The surface that this binder covered on its target, a DUF4219 domain-containing protein from Pentapetalae, was almost entirely helical. It combined aromatic and aliphatic side chains with small polar ones and several acidic groups. The binder was a 66-residue minibinder that laid two helices against it.

Target sequence, possibly one domain of the full protein: MAVENNFVQPAIPKFDGHYDHWSMLMENFLRSKEYWSLVETGVPAAAEGVELTEAQQKTIADQKLKDLKVKNYLFQAIDRTIMETILNRDTAKHIWDSMKQKYQGSTRVKRAQLQALRKEFEVLQMKEGESVDAYFARTLIIANKMKIHGENMQQVVIIEKILRSMTSRFDYVVCSVEESNNLDILTIDELQSSLLEAVELMEFLEEEAEEEADKHSTKL

Starting binder: MSPREKRRELRRLSRLIRYLKYRLDRQFRKIKAAGSGASAEDRRLLTSLYRQLREAVKRYKRVKAQ

Here is the predicted structure of the unmutated complex.
Amino acid sequence: MAVENNFVQPAIPKFDGHYDHWSMLMENFLRSKEYWSLVETGVPAAAEGVELTEAQQKTIADQKLKDLKVKNYLFQAIDRTIMETILNRDTAKHIWDSMKQKYQGSTRVKRAQLQALRKEFEVLQMKEGESVDAYFARTLIIANKMKIHGENMQQVVIIEKILRSMTSRFDYVVCSVEESNNLDILTIDELQSSLLEAVELMEFLEEEAEEEADKHSTKL
Amino acid sequence: MSPREKRRELRRLSRLIRYLKYRLDRQFRKIKAAGSGASAEDRRLLTSLYRQLREAVKRYKRVKAQ
């Protein structure tokens, strides 16, 4: 007559130092409870100055409650000594992102790779005779690799590097670009177009100078 | 445009282009020598000369192509 109803919930995956495996198990655990969005996208926030309906307020409150539940799962999954190293524990998303940053892949190798890329970017210069397109491509490849390795690289930093590392042939163009533009809003594509126009101008001027030299050479 | 007018305009533009190039070179050397002390007026003149040079070359190419 007795019916045994044993409900067994999946055990909370414990972090054992193997981030890639743990994060996959923990993601599956949170997805099974329909909580993954709180880690992936976080708690929805009201836009500043927007009046919320009563239903919208209730939805946000429900999401904040779920966030507390996910935080409690993460507190149980992550050893206390590791948790104490996480500076921002305000939301489940902050805790998760901190764990990802600290433990995804080999942190030492990634740090060394980023430092090598920073040095490469610092010493990069336009080569004599290099085309504008080739120079931009080399620069952007390094900058993109740095972004992949976690560098927060703003477009203006890239533009300033490009301008200061061009060959002296471009000195007037660089000065004119810096005077005529707000570098904080200039795009890389706009800069590249301006420099290609400058190459056409310089090629014309070089051809004109050669034609004048030939004229004077034949005057005798 | 007539062939005679075209040749006259190309000669005028060629002289203008050489003059603007000379002025641009001098102005840039002035700015480079002053370094961070270069005035905003001197930088604006450089930019103006560069724009005038670009415009003169564009016009030269248009006249030459008819």

The covered surface ran from Asp171 to Asn181 and from Ser194 to about Glu208, so residue numbers above 170 belong to the target and lower ones to the binder. None of these binders was made or assayed; every structure and binding effect is a prediction. Each design was compared with the baseline, the highest-ranked binder up to that point.

## Design 1: R51Y

R51Y, in the binder's second helix, ranked higher than the starting design. Arg51 had only grazed the target's Ser180, whereas Tyr51 rested against that serine and formed a hydrogen bond with it. Nearby, the binder's Thr47 gained contact with Ser176 and Glu179, and Arg54 with Leu201. A flat ring probably covered this patch of small side chains better than a flexible arginine did. R51Y was carried forward.

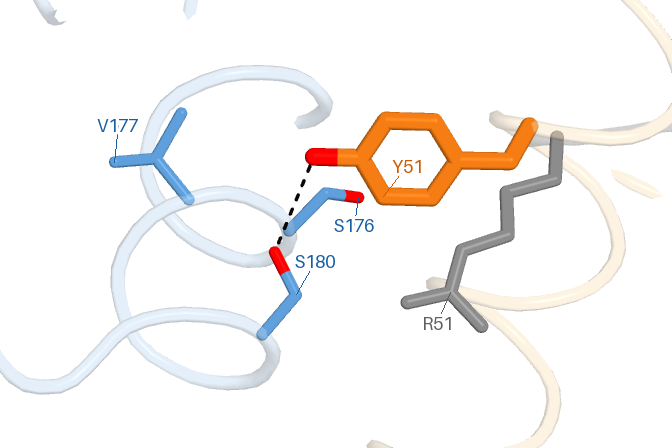
R51Y near target residues Ser176, Val177 and Ser180, with the old side chain in gray, the new one in orange and the target's residues in blue. Only one of the repeated predictions is pictured each time, with dashes for its possible hydrogen bonds; the discussion ignores those that don't recur across predictions.

## Design 2: I17M and L24M

Together, I17M and L24M in the first helix ranked lower. Both methionines kept the partners of the residues they replaced, Phe204 for position 17 and Tyr172 for position 24. The changes appeared in the second helix: Tyr60 gained contact with Glu208, but Leu53 and Arg54 lost Leu201, and Arg43 lost a salt bridge to Glu179. The longer, more flexible side chains may have altered how the binder sat. Neither edit was kept.

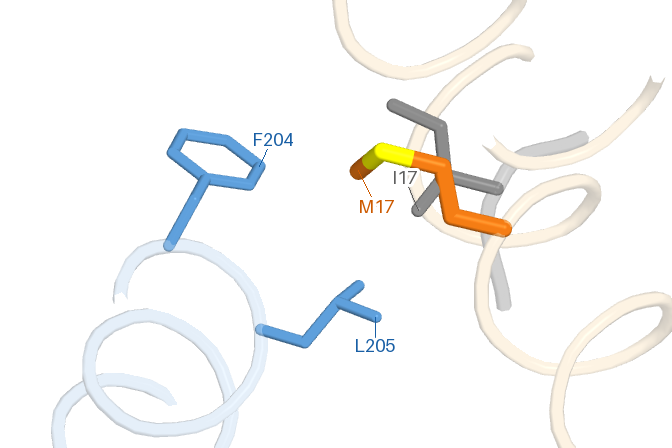
I17M beside the target's Phe204 and Leu205.

## Design 3: K21H and T47A

The pair K21H and T47A ranked higher and joined the baseline. His21, in the first helix, lay against the target's Leu205 as lysine had, and Ala47, in the second, still met Ser176 and Glu179. Alanine favors a helix more than threonine does, which may have helped, but the contacts did not explain the gain or show which edit supplied it. Tyr51 even lost its hydrogen bond to Ser180, suggesting that this bond was dispensable.

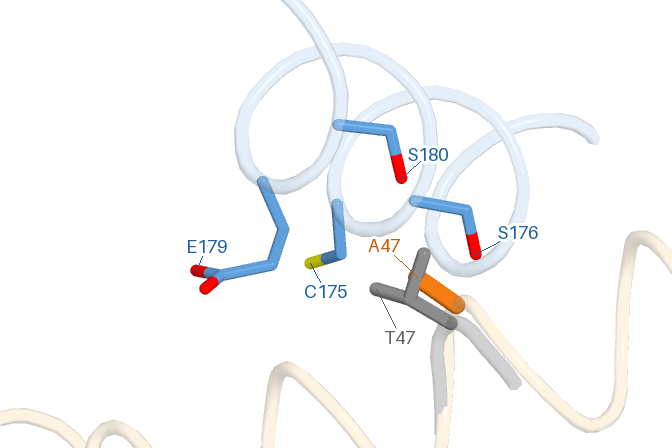
T47A among target residues Cys175, Ser176, Glu179 and Ser180.

## Design 4: F28S, Y50Q, R54K and K58Y

Combining F28S, Y50Q, R54K and K58Y gave a design that ranked far lower and was discarded. It could not be placed reliably on the target, so only the old contacts offered clues. Phe28 had covered Asp171 and Tyr172, while Tyr50 had reached across Tyr172, Val173, Ser176 and Leu201. Arg54 and Lys58 had both formed salt bridges with Glu197. Replacing two aromatic rings with smaller polar groups while disturbing those charge pairs probably removed too much at once.

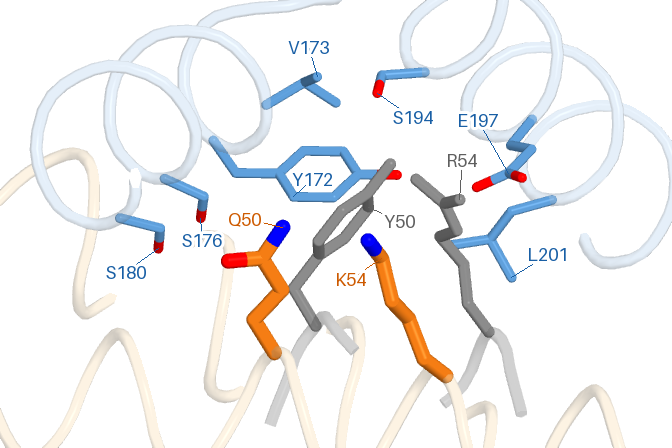
Y50Q and R54K, with target residues including Tyr172, Val173, Ser176, Glu197 and Leu201.

## Design 5: F28N

On its own, F28N ranked about level with the baseline and was not adopted. Asn28 kept the contact with the target's Tyr172 but gave up Asp171, which formed a salt bridge with the binder's Lys32 instead. Arg43 gained Cys175, while Arg44, Tyr51 and Arg54 lost some contact with Glu179, Ser180 and Glu197, respectively. These changes apparently balanced out, so position 28 did not seem to require an aromatic ring.

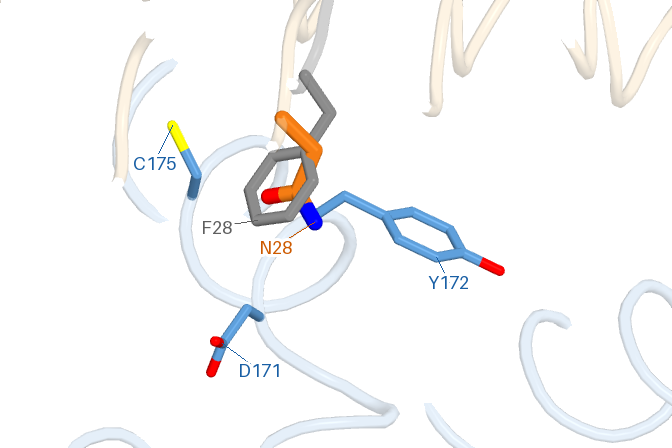
F28N next to the target's Asp171, Tyr172 and Cys175.

## Design 6: R44K

R44K left the ranking essentially unchanged. Lysine lay against the target's Glu179 just as arginine had, and no other contact shifted. Both side chains are long and positively charged, and this spot on the second helix seemed not to distinguish between them. The baseline kept Arg44.

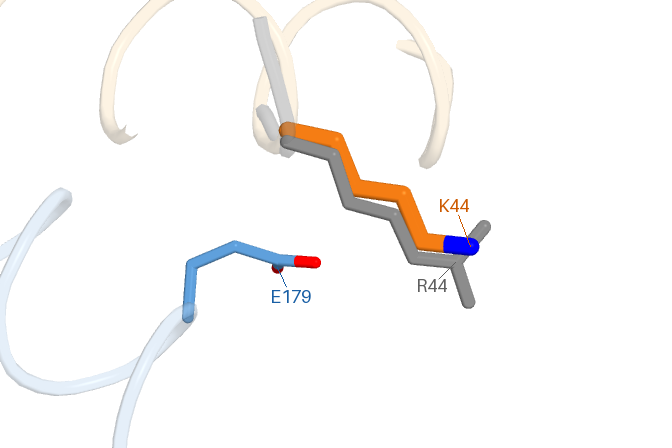
R44K alongside the target's Glu179.

## Design 7: R29A, A47V, Y51R and R54K

The design carrying R29A, A47V, Y51R and R54K ranked lower. Position 29 stayed clear of the target, and Val47 retained alanine's partners. Restoring Arg51, however, gave up the tyrosine's contacts with Ser176 and Ser180, and Lys54 only brushed Glu197 and Leu201, without arginine's salt bridge. Leu46 gained Tyr172 and Cys175, while Arg44 lost Glu179. Design 1 made the loss of Tyr51 a likely contributor, though the other edits could have added to the drop. All four were set aside.

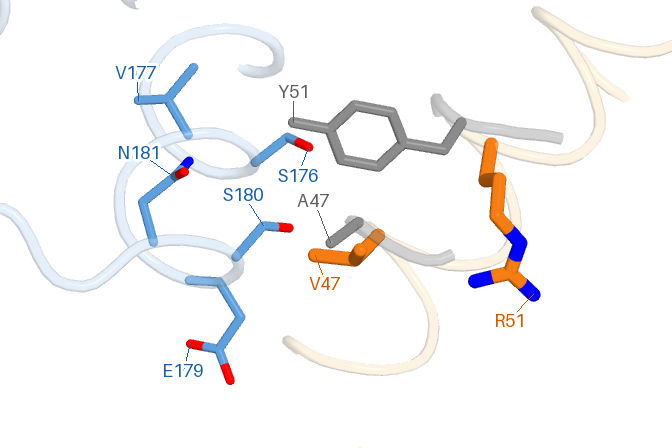
A47V and Y51R facing target residues Ser176, Val177, Glu179, Ser180 and Asn181.

## Design 8: R29A, I31V, R54L and Y60F

With R29A, I31V, R54L and Y60F, the binder ranked higher, and all four edits entered the baseline. Positions 29 and 31 in the first helix had no lasting contact with the target before or after. Phe60 met Phe204 as tyrosine had. Leu54 gave up the salt bridge to Glu197 but still lay against that residue and Leu201.

A leucine beside the target's Leu201 plausibly made a good nonpolar match, and Lys58 remained to pair with Glu197. No edit was tested alone, however, so the gain belonged to the group.

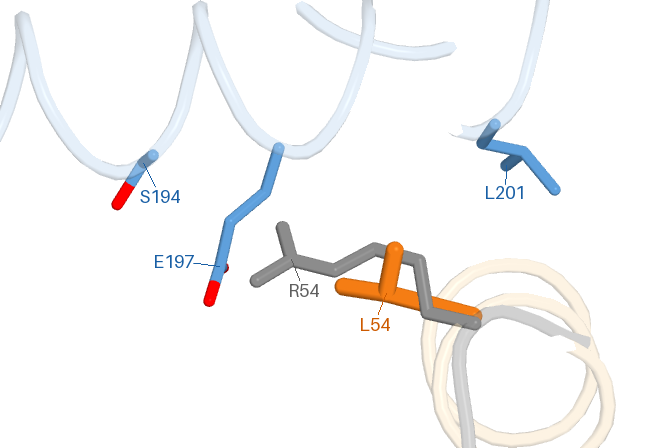
R54L near the target's Ser194, Glu197 and Leu201.

## Design 9: R43M

R43M ranked neither higher nor lower to any clear degree. Arg43 had formed a salt bridge with the target's Glu179. Methionine lost that pairing but stayed against the glutamate and also reached Cys175. Exposed salt bridges often contribute little because water competes for both charges, so the added nonpolar contact may have been an even trade. Arg43 stayed.

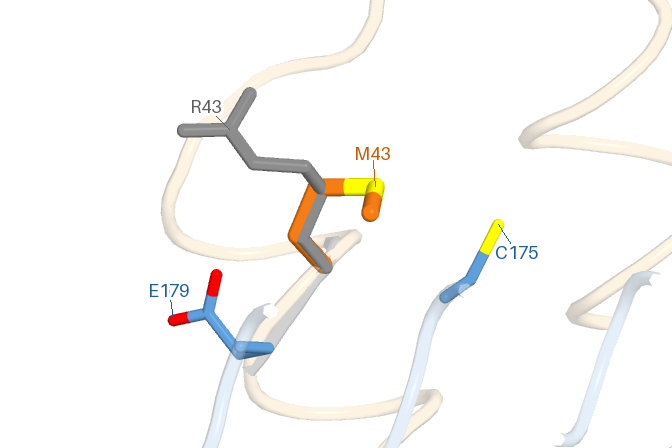
R43M with target residues Cys175 and Glu179.

## Design 10: H21K, S36P, E55A and V57A

The set H21K, S36P, E55A and V57A ranked about the same as the baseline and was not carried forward. Lys21 took over histidine's contact with Leu205. Position 36, in the connecting loop, and position 55, in the second helix, did not engage the target in either form. The shorter Ala57 kept Phe204 but no longer reached Leu201. Unless opposing effects cancelled, neither the ring at 21 nor the bulk of Val57 mattered much.

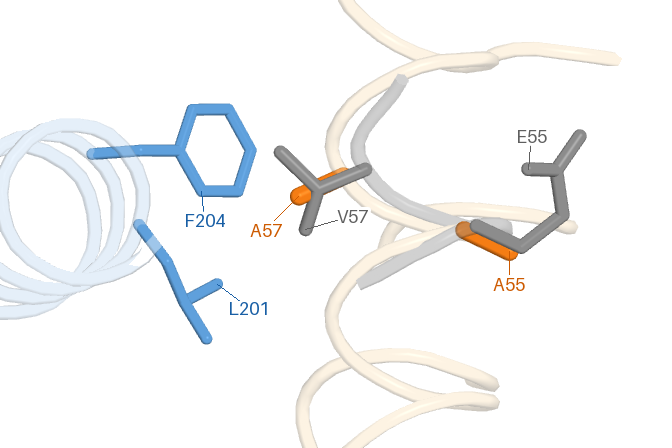
V57A and E55A, shown with the target's Leu201 and Phe204.

## Design 11: Y51T

The single edit Y51T ranked lower, so the baseline retained its tyrosine. Tyr51 had lain across the target's Ser176 and Ser180, but threonine made no sustained contact. Threonine also carries a hydroxyl, yet was probably too short to bridge the gap. Since the longer arginine had also engaged poorly, the broad ring seemed to be what suited this position.

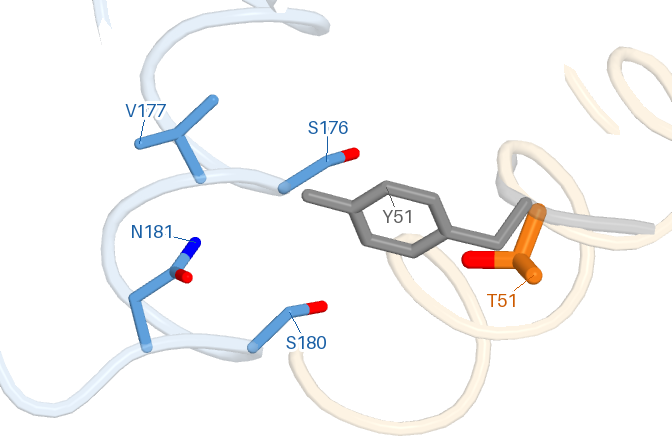
Y51T opposite target residues Ser176, Val177, Ser180 and Asn181.

## Design 12: I17F, R43K, L53Y and F60R

Made together, I17F, R43K, L53Y and F60R ranked far lower and were dropped. The prediction gave no trustworthy arrangement of the complex. In the baseline, Ile17 and Phe60 had both met the target's Phe204, Leu53 had met Leu201, and Arg43 had paired with Glu179. Larger rings at 17 and 53 may have crowded the nonpolar patch, while Arg60 put a charge beside it. R43K seemed a less likely cause, since even methionine had been tolerated there.

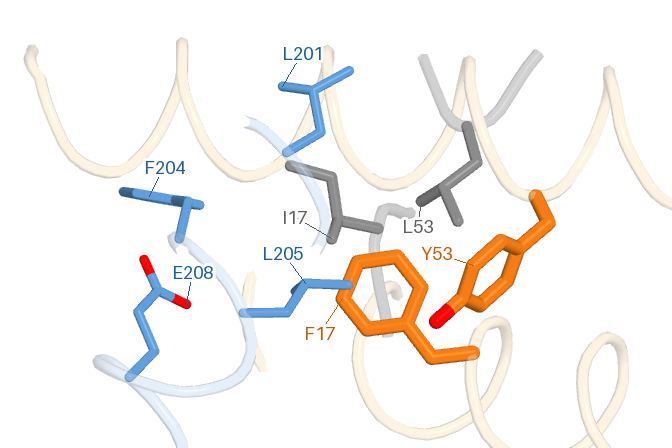
L53Y and I17F by the target's Leu201, Phe204, Leu205 and Glu208.

## Design 13: L24V and A40N

L24V with A40N made no real difference to the ranking. Valine, though shorter than leucine, still touched the target's Tyr172. Asn40, in the second helix, only skimmed Glu179, as alanine had. A smaller nonpolar side chain was apparently enough at 24, and position 40 probably lay too near the rim to matter. The baseline was left as it was.

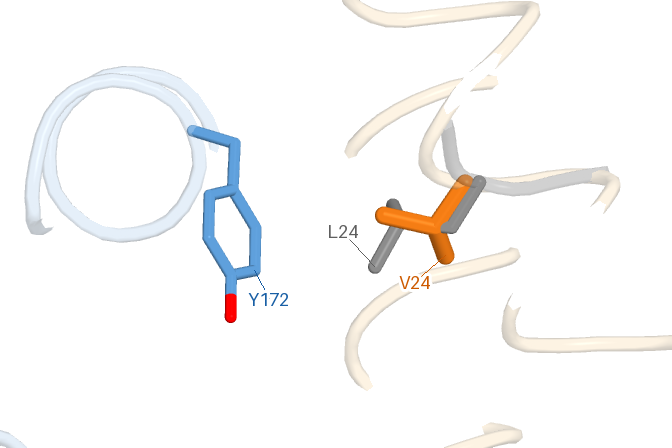
L24V beside the target's Tyr172.

## Design 14: R44I, Y50Q, Y51K and K58A

The combination of R44I, Y50Q, Y51K and K58A ranked far lower and was not kept. Its position on the target was too uncertain for new contacts to be read. Arg44 had been only marginally in contact with Glu179, but the other edits removed Tyr50 from its site between Tyr172 and Leu201, Tyr51 from the two serines, and the Lys58 salt bridge to Glu197. Design 4 had also carried Y50Q and replaced Lys58, so suspicion fell on both positions without separating them.

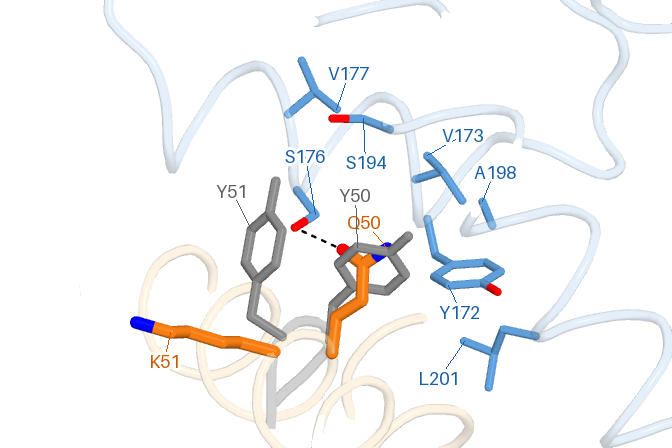
Y50Q and Y51K, with target residues including Tyr172, Val173, Ser176, Val177 and Leu201.

## Design 15: V57K

V57K ranked on a par with the baseline and was not taken up. Lys57 preserved valine's contacts with the target's Leu201 and Phe204 and added a salt bridge to Glu200. Its hydrocarbon stem could apparently stand in for valine, but the new charge pair brought no clear benefit, perhaps because of the cost of fixing a flexible side chain in place.

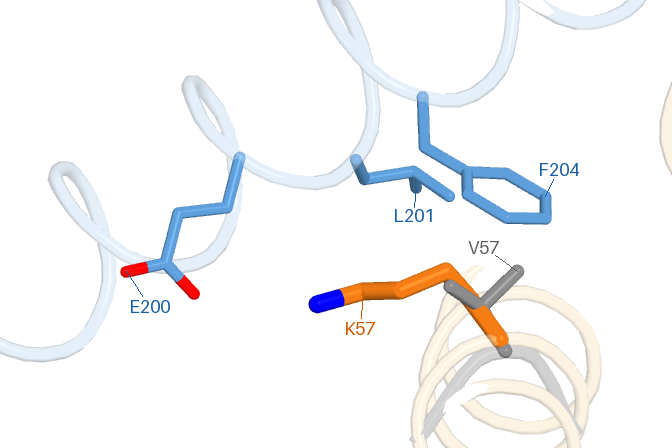
V57K among target residues Glu200, Leu201 and Phe204.

## What the predictions favored

The best binder overall was design 8, which had accumulated K21H, R29A, I31V, T47A, R51Y, R54L and Y60F. It ranked far higher than the starting design, and its interface was predicted with confidence.

Final binder: MSPREKRRELRRLSRLIRYLHYRLDRQFAKVKAAGSGASAEDRRLLASLYYQLLEAVKRFKRVKAQ

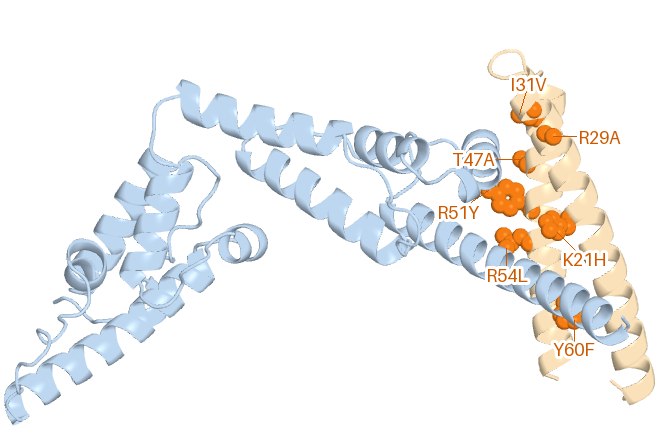
The whole final complex, with the target in pale blue, the binder in pale orange and the side chains that differ from the start as orange spheres.

The predictions favored two neighboring tyrosines on the binder's second helix. Tyr51, over the target's Ser176 and Ser180, had the clearest support, outranking both arginine and threonine in single edits. Tyr50 spanned Tyr172, Val173, Ser176 and Leu201 and appeared central, although it was never changed alone.

Around the target's Leu201 and Phe204, the favored design offered nonpolar side chains: Ile17, Leu53, Leu54, Val57 and Phe60. His21 covered Leu205, Leu24 and Phe28 met Tyr172, and the small Ala47 sat against Ser176 and Glu179. Arg43 and Lys58 supplied positive charges for Glu179 and Glu197. Positions 28, 43, 44 and 57 each tolerated a single substitution, and neither losing a salt bridge at 43 nor adding one at 57 clearly changed predicted binding.

The predictions argued against giving up the ring at 51, placing methionines at both 17 and 24, replacing Tyr50 and Lys58 together, or combining bulkier rings at 17 and 53 with a charge at 60. Apart from the first, these cautions came from grouped edits, so they applied to the combinations more firmly than to any one residue.